Client: The target is the ATP-dependent Clp protease adapter protein ClpS from Clostridium acetobutylicum: MSLKTSFDENIKQKHKIEKPKMYKVILHNDDYTTMEFVIEILINVFNKVPANAVKITFDVHKNGIGIAGVYPYDIAATKINEVKKLAYKNGYPLKLTMGEV

The starting antibody Fv, numbered sequentially along each chain, is: VH: EVQLLESGGGLVQPGGSLRLSCAASGFTFSSHTMSWVRQAPGKGLEWVSSILSIEDLTYYADSVKGRFTISRDNSKNTLYLQMNSLRAEDTAVYYCARLPSVKILREYEEDVWGQGTTVTVSS VL: QAVLTQPASLSASPGASASLTCTLRSGISVRKVNIYWYQQKPGSPPQYLLRYLSNDEKQQGSGVPSRFSGSKDASANAGILLISGLQSEDEADYYCMIAFKQKYVFGGGTKLTVL

Co-folded model of the target and the binder:
């Protein structure tokens, strides 16, 4: 077994053993927040490509909720807090929650 | 200087068509939501349609949905309104406008309005 | 029921104050919307005056005198445009506007006369 192969196996084993609990970030529909703002946060905070951001935004409008992404707890909480600040600054009552997957 | 200049208005019979244009300058047109707002003679303002900068998403007032089509050509800094199946109630001054939109990467920019172009729908 | 309701006209004396109201339809909370205000003089396009969400989140249009200010009356579910120290040049039509359900909605406008 080569040193490189042993190192790669240790990295893979560590990541398998320490899979963090993952949380979906949930966007909730309201009549006040514009689709443009939701698209903007999906692109800029959740790193979605524009076509996917539009699709998620339509899901929120159509189904009442949409999934902005899936992250470990601390990352999900940080992104939710970042969006809350942006929404407040711009006068939107956009609601975000997280749920364990 | 930020400027919007509408053109393409005129007299048309009911059921006819017109295409309005709005030439934009002084700002990055491709990064802004653009809108049409109309005002019938002696009446108030009525929002007609908007087109987003992202994926060219469009929205319409119920009164024009299915008859009007908003579009843009970012290479020409030009906004369009294709008006089909025109009715007497569509008679108005049509304004091109940059209405409020939220940009999380830039500071808020105030609204900008053109001088308007007149559409008259009459037999 | 109209989404936004403005009185058709209002008169006030030079030097006085005018308080222009923009009442939202029941079911739409004034607390949750930016209220945009526009001035329009005869033969001219509308001109942006200001935006008001809250005292912490508001914006004055470029070149708009500080005697123009926005507020809200939550008990009346209304946005308010206050014009203090009225001048003859303030005689104009005034419109409020909100974004709601992916549409922009204008009020019917108030004609302000300065006598």
């Amino acid at each position: 077994m080569s040193l490189k192969t042993s190192f790669d196996e240790n990295i893979k084993q560590k990541h398998k053993i320490e899979k963090p609990k993952m949380y979906k970030v949930i966007l909730h529909n309201d009549d006040y927040t514009t689709m443009e703002f939701v698209i903007e946060i999906l692109i800029n905070v959740f790193n979605k490509v524009p076509a996917n951001a539009v699709k998620i935004t339509f899901d929120v409008h159509k189904n009442g909720i949409g999934i902005a992404g899936v992250y470990p707890y601390d990352i999900a909480a940080t992104k939710i807090n970042e969006v809350k600040k942006l929404a407040y600054k711009n006068g939107y009552p956009l609601k975000l929650t997280m749920g364990e997957v | 200087e930020v400027q919007l200049l509408e053109s393409g208005g005129g007299l048309v019979q009911p059921g006819g068509s017109l295409r309005l244009s709005c030439a934009a300058s002084g700002f990055t047109f491709s990064s802004h939501t653009m809108s049409w707002v109309r005002q019938a003679p002696g009446k108030g303002l009525e929002w007609v349609s908007s087109i987003l900068s992202i994926e060219d998403l469009t929205y319409y007032a119920d009164s024009v949905k299915g008859r009007f089509t908003i579009s843009r050509d970012n290479s020409k800094n030009t906004l369009y309104l294709q008006m089909n199946s025109l009715r007497a109630e569509d008679t108005a001054v049509y304004y091109c406008a940059r209405l409020p939109s939220v940009k999380i990467l830039r500071e808020y920019e105030e609204d900008v309005w053109g001088q308007g172009t007149t559409v008259t729908v009459s037999s | 029921q109209a989404v936004l309701t403005q009185p058709a006209s209002l008169s006030a004396s030079p030097g006085a104050s005018a308080s222009l109201t923009c009442t939202l339809r029941s079911g739409i909370s004034v607390r949750k919307v930016n209220i945009y205000w526009y001035q329009q003089k005869p033969g001219s396009p509308p001109q942006y005056l200001l935006r008001y969400l809250s005292n912490d989140e508001k914006q004055q249009g470029s070149g708009v005198p500080s005697r123009f200010s926005g507020s809200k009356d939550a008990s009346a579910n209304a946005g308010i445009l206050l014009i203090s120290g009225l001048q003859s040049e303030d005689e104009a039509d005034y419109y409020c506007m909100i974004a709601f359900k992916q549409k922009y909605v204008f009020g019917g406008g108030t004609k302000l006369t300065v006598l």

Consultant: Every structure and outcome here comes from computational prediction and assessment of the interface, not from measurement.

Client: The first mutant has tyrosine in place of H:Ile54 and aspartate in place of H:Ile104 on the heavy chain, and histidine in place of L:Ile28 on the light. On the target, whose residues take no prefix, H:Ile54 touches Ile39, Glu40 and Ile43; H:Ile104 touches Phe37, Glu40, Ile41, Asn44 and Leu86; and L:Ile28 touches Tyr32. Is complex formation favoured or disfavoured?

Consultant: Neither; predicted formation is about the same, so the starting design remains the running best. H:Tyr54 hydrogen-bonds to Glu40 and reaches Pro50 and Val54, while L:His28 hydrogen-bonds to Tyr32. H:Asp104 leaves its largely hydrophobic patch, which H:Leu105 partly covers instead. Gains and losses may cancel.

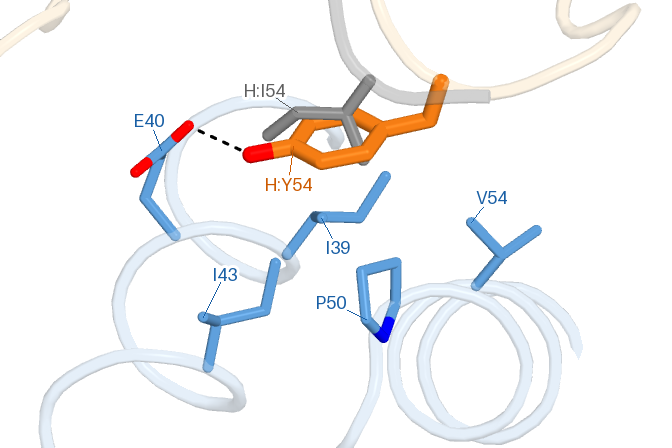
Tyrosine (orange) in place of H:Ile54 (gray), with target residues Ile39, Glu40, Ile43, Pro50 and Val54 in blue. Dashes in these pictures mark polar contacts in a single prediction; the text goes by what most predictions agree on, which may be fewer bonds.

Client: H:Glu55 rests against Pro50 and Val54. Should leucine in place of H:Glu55 be considered a gain-of-binding mutation?

Consultant: No, predicted binding is neutral, and glutamate stays. Leucine keeps both contacts and adds Ala51, but extra hydrophobicity here seems to offer little.

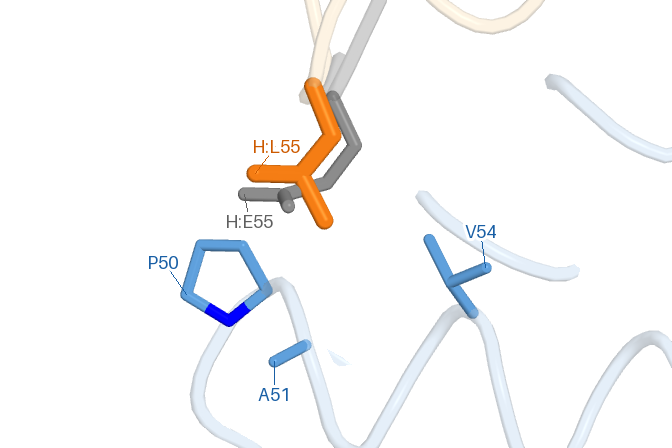
Leucine in place of H:Glu55, beside Pro50, Ala51 and Val54.

Client: H:Lys103 forms salt bridges with Glu36 and Glu40, and H:Leu105 touches Asn44. What is the net effect of glutamine in place of H:Lys103 with serine in place of H:Leu105?

Consultant: A slight net gain in predicted binding, making this the running best. H:Gln103 has no stable contact and H:Ser105 only grazes Asn44, so the contacts don't explain the gain.

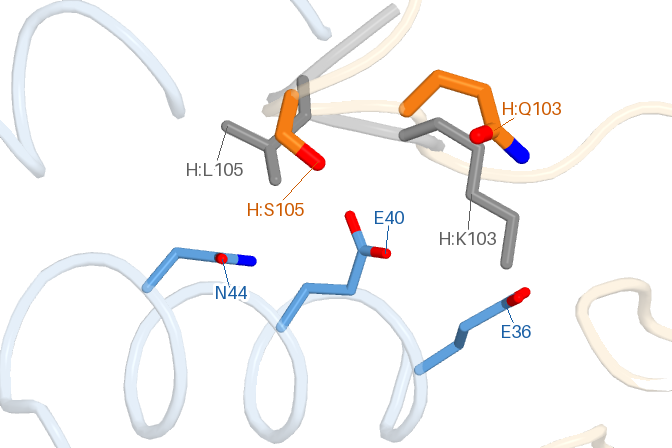
Glutamine in place of H:Lys103 and serine in place of H:Leu105, with Glu36, Glu40 and Asn44.

Client: H:Thr33 hydrogen-bonds to Glu36, and L:Val33 touches Tyr32. Tell me if histidine in place of H:Thr33 with isoleucine in place of L:Val33 compromises binding.

Consultant: Yes, modelled binding is compromised, and both are dropped. L:Ile33 still meets Tyr32, while H:His33 touches Glu36 without the hydrogen bond. Losing that bond may matter, though L:Tyr104 gains one to Glu36 and neither mutation appears alone.

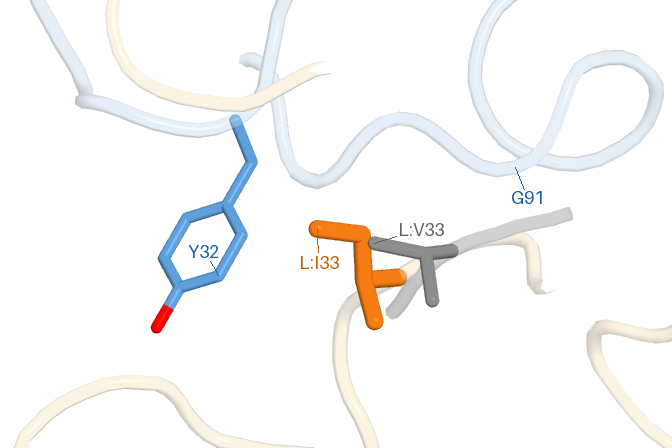
Isoleucine in place of L:Val33, near Tyr32 and Gly91.

Client: Next come serine in place of H:Thr33, that Glu36 partner; tyrosine in place of H:Ser53, which has no lasting contact; and asparagine in place of L:Ser29, whose backbone hydrogen-bonds to Tyr32. Indicate whether this raises, lowers or preserves binding.

Consultant: It raises predicted binding and becomes the running best. H:Ser33 and L:Asn29 keep those hydrogen bonds, while H:Tyr53 lies against Glu40 and hydrogen-bonds to it. H:Gln103 also reaches Lys89 and Asn90. Tyrosine's longer reach plausibly helps, but the credit belongs to the set.

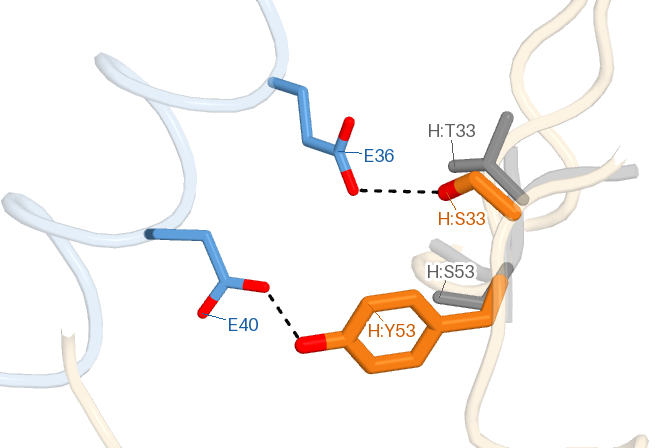
Serine in place of H:Thr33 and tyrosine in place of H:Ser53, with Glu36 and Glu40.

Client: H:Ile54 still sits against Ile39, Glu40 and Ile43. Is complex formation favoured or disfavoured by tyrosine in place of H:Ile54 alone?

Consultant: Disfavoured in the prediction, so isoleucine stays. Tyrosine keeps those contacts and hydrogen-bonds to Glu40, but H:Tyr53 loses its packing against Glu40 and H:Glu55 loses Pro50. The larger ring may crowd its neighbours.

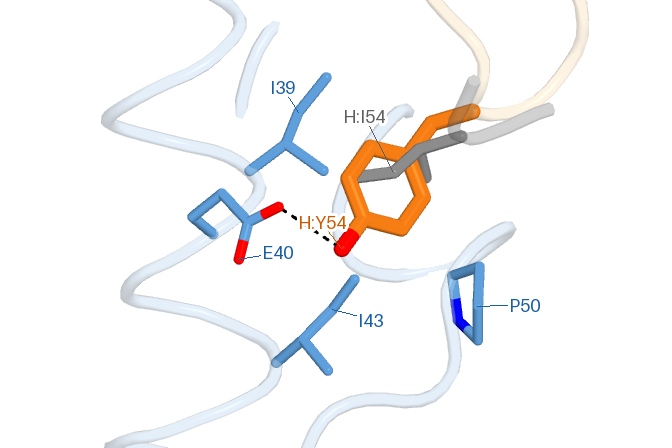
Tyrosine in place of H:Ile54, with Ile39, Glu40, Ile43 and Pro50.

Client: On that same patch, should asparagine in place of H:Ile54 be considered a gain-of-binding mutation?

Consultant: No, it is predicted to lose a great deal of binding and is discarded. Asparagine gives up the patch and merely brushes Val54, while H:Glu55 loses Pro50 and Val54. A short polar side chain probably cannot replace hydrophobic packing against the target's isoleucines.

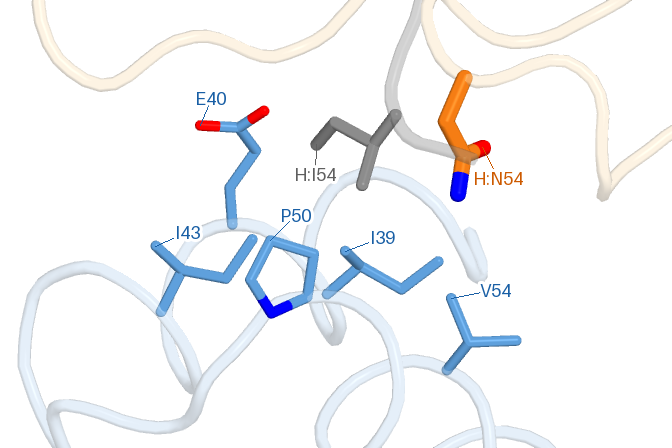
Asparagine in place of H:Ile54, with Ile39, Glu40, Ile43, Pro50 and Val54.

Client: L:Asp56 grazes Tyr88, and L:Ala99 skims Asp31, Tyr32 and Thr34. What is the net effect of serine in place of L:Asp56 with glycine in place of L:Ala99?

Consultant: No net effect is predicted, and the running best stands. L:Ser56 hydrogen-bonds to Tyr88, while L:Gly99 has no consistent contact. Lost heavy-chain packing against Ile43, Phe58 and Lys89 may offset the new bond.

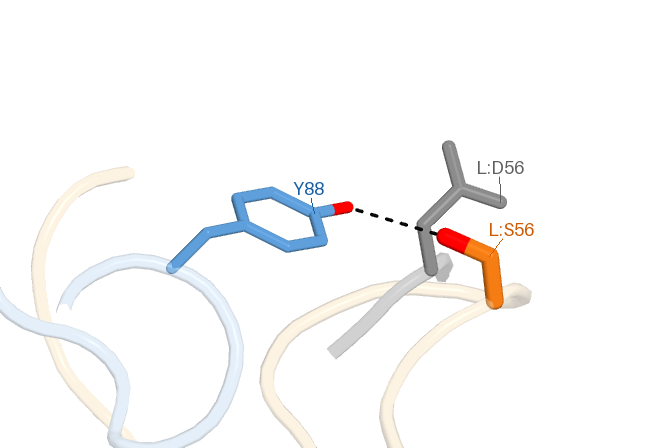
Serine in place of L:Asp56, beside Tyr88.

Client: H:Gln103 touches Lys89 and makes a backbone hydrogen bond to Asn90, H:Ser105 brushes Glu40 and Asn44, and L:Leu53 touches Gly91. Tell me if arginine in place of H:Gln103, with tyrosine in place of both H:Ser105 and L:Leu53, compromises binding.

Consultant: It doesn't; it strengthens predicted binding, and all three carry forward. H:Arg103 forms salt bridges with Glu36 and Glu40. H:Tyr105 lies against Asn44 and Leu86 and hydrogen-bonds to Glu82, and L:Tyr53 adds Tyr88. Charge pairing and broader aromatic surfaces may both contribute.

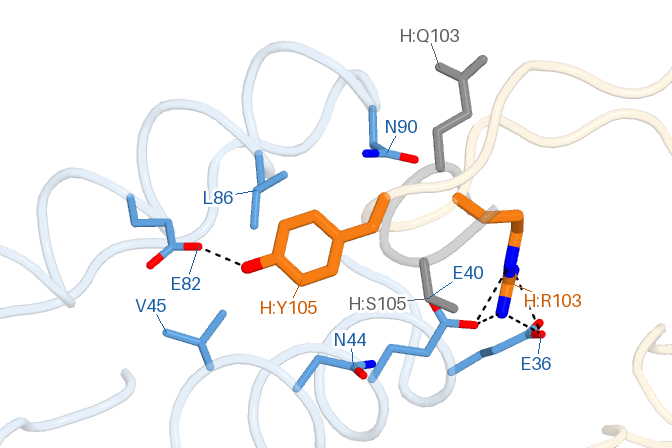
Arginine in place of H:Gln103 and tyrosine in place of H:Ser105, with target residues including Glu36, Glu40, Asn44, Glu82 and Leu86.

Client: L:Glu57 rests against Tyr88 and Lys89. Does valine in place of L:Glu57 raise, lower or preserve binding?

Consultant: It raises computed binding, giving a new running best, even though H:Arg103 loses its Glu40 salt bridge. Valine touches the same residues. Glutamate has no salt bridge to Lys89, so a nonpolar side chain may provide the packing without the cost of stripping water from a charge.

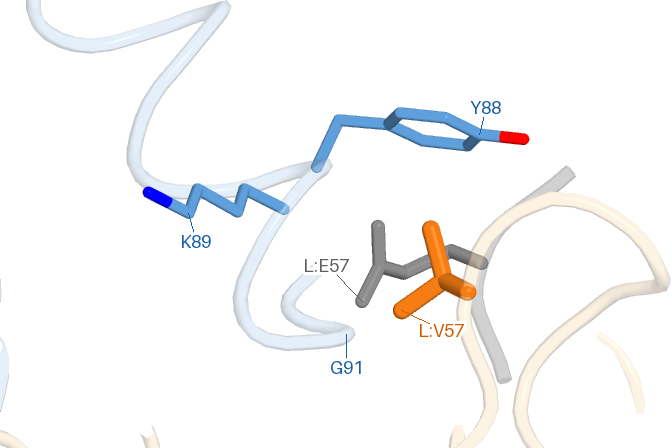
Valine in place of L:Glu57, with Tyr88, Lys89 and Gly91.

Client: Now take valine in place of L:Ile28, tyrosine in place of L:Phe100 and aspartate in place of L:Gln102. L:Ile28 touches Tyr32, and L:Phe100 touches Asp31 and Tyr32. L:Gln102 contacts Thr34 and Met35 and hydrogen-bonds to the backbone of Thr33 and Met35. Is complex formation favoured or disfavoured?

Consultant: Neither; modelled formation is essentially unaffected, and none is kept. L:Val28 nearly loses Tyr32, L:Tyr100 keeps both partners, and L:Asp102 trades the Thr33 bond for one to His61. H:Arg103 regains its Glu40 bridge, so the changes may balance.

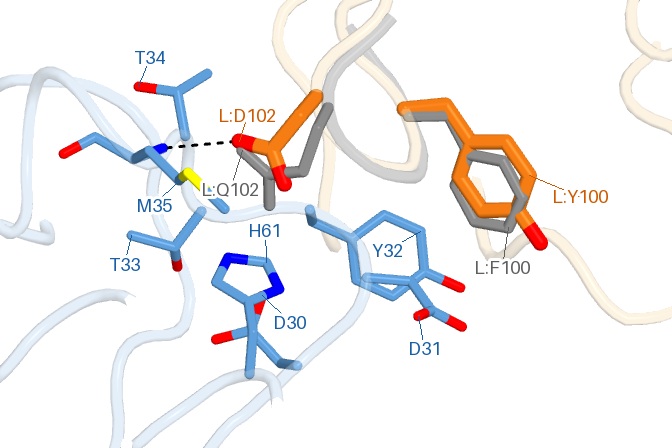
Aspartate in place of L:Gln102 and tyrosine in place of L:Phe100, with Asp30 through Met35 and His61.

Client: H:Glu55 touches Pro50 and Val54, H:Val102 touches Phe37 and Tyr92, and L:Tyr53 touches Tyr88 and Gly91. With tryptophan in place of H:Glu55, tyrosine in place of H:Val102 and valine in place of L:Tyr53, is this a gain-of-binding mutant?

Consultant: No, expected binding is neutral, so the running best holds. H:Trp55 swaps Pro50 for Ala51, H:Tyr102 adds Thr34 and hydrogen bonds to Glu36 and Tyr92, and L:Val53 loses Tyr88. Contact gained in one place is perhaps paid for in another.

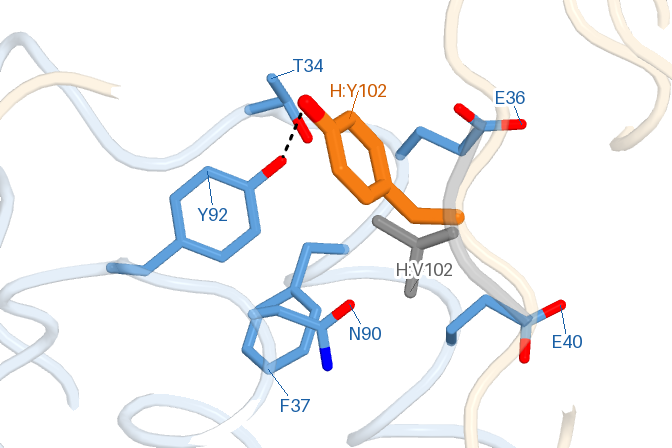
Tyrosine in place of H:Val102, with Thr34, Glu36, Phe37, Glu40, Asn90 and Tyr92.

Client: L:Lys32 touches Tyr32 and Pro93, L:Asn34 hydrogen-bonds to the backbone of Asn90 and Gly91, and L:Phe100 meets Asp31 and Tyr32. Tell me if arginine in place of L:Lys32, proline in place of L:Asn34 and tyrosine in place of L:Phe100 compromise binding.

Consultant: Yes, predicted binding is slightly compromised, and they are dropped. Arginine and tyrosine keep the old contacts. Proline touches Gly91 but cannot donate hydrogen bonds, a plausible cost, although H:Tyr105 also loses its Glu82 bond and no single cause is isolated.

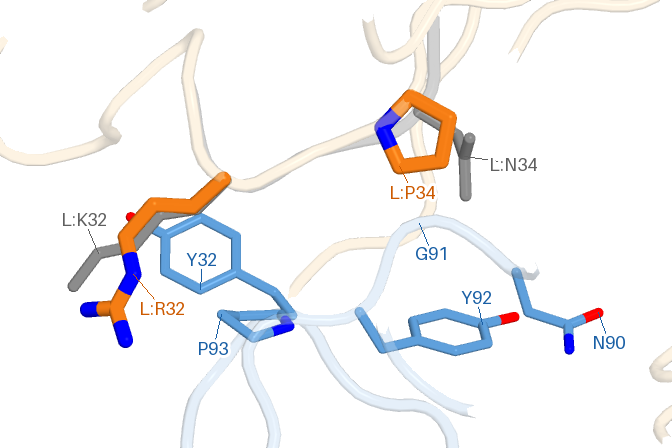
Arginine in place of L:Lys32 and proline in place of L:Asn34, with Tyr32 and Asn90 through Pro93.

Client: H:Val102 sits against Phe37 and Tyr92. What is the net effect of methionine in place of H:Val102?

Consultant: No net effect on computed binding, so valine stays. Methionine keeps Tyr92 and exchanges Phe37 for Asn90, apparently an even trade.

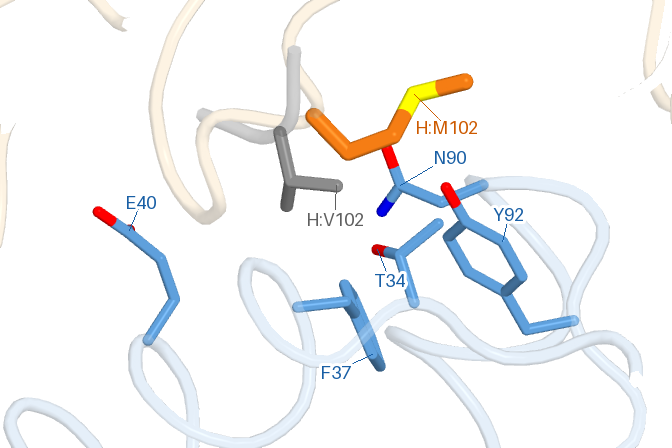
Methionine in place of H:Val102, with Thr34, Phe37, Glu40, Asn90 and Tyr92.

Client: Which design is best overall?

Consultant: The one carrying H:Ser33, H:Tyr53, H:Arg103, H:Tyr105, L:Asn29, L:Tyr53 and L:Val57. Its interface is confidently modelled, and its predicted binding is far better than the start's: VH: EVQLLESGGGLVQPGGSLRLSCAASGFTFSSHSMSWVRQAPGKGLEWVSSILYIEDLTYYADSVKGRFTISRDNSKNTLYLQMNSLRAEDTAVYYCARLPSVRIYREYEEDVWGQGTTVTVSS VL: QAVLTQPASLSASPGASASLTCTLRSGINVRKVNIYWYQQKPGSPPQYLLRYYSNDVKQQGSGVPSRFSGSKDASANAGILLISGLQSEDEADYYCMIAFKQKYVFGGGTKLTVL

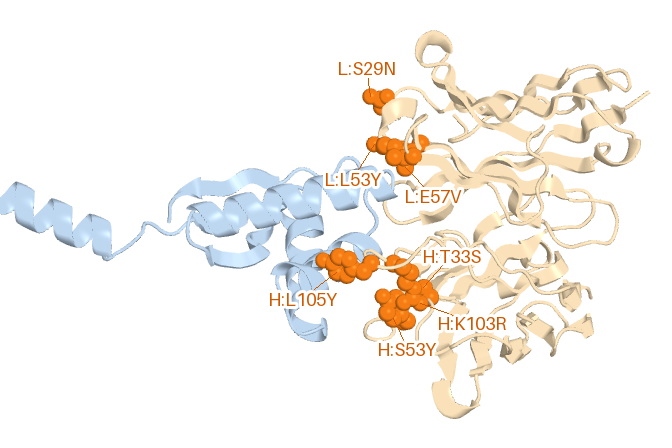
The final complex, with the target pale blue, the binder pale orange and side chains that differ from the start as orange spheres.

Client: What does this target want from a binder?

Consultant: The predictions favour hydrophobic packing flanked by hydrogen bonds along the helix bearing Glu36 and Glu40. Isoleucine at H:54 is the clearest preference, with a small hydroxyl side chain at H:33 for Glu36 and tyrosine at H:53 for Glu40. H:Ile104 covers Phe37, Ile41 and Leu86, and H:Tyr105 reaches Glu82. H:Arg103 belongs to a favourable set, but its salt bridges are not consistently present.

On the light chain, they favour valine at L:57 against Tyr88 and Lys89, alongside L:Tyr53, though all the retained tyrosines arrive with other mutations. L:Ile28, L:Val33 and L:Phe100 surround Tyr32, while L:Asn34, L:Lys101 and L:Gln102 hydrogen-bond to the target's backbone.

They argue against asparagine or tyrosine at H:54 and, less certainly, histidine at H:33 or proline at L:34. Bulkier or more hydrophobic replacements at H:55 and H:102 bring no evident predicted gain.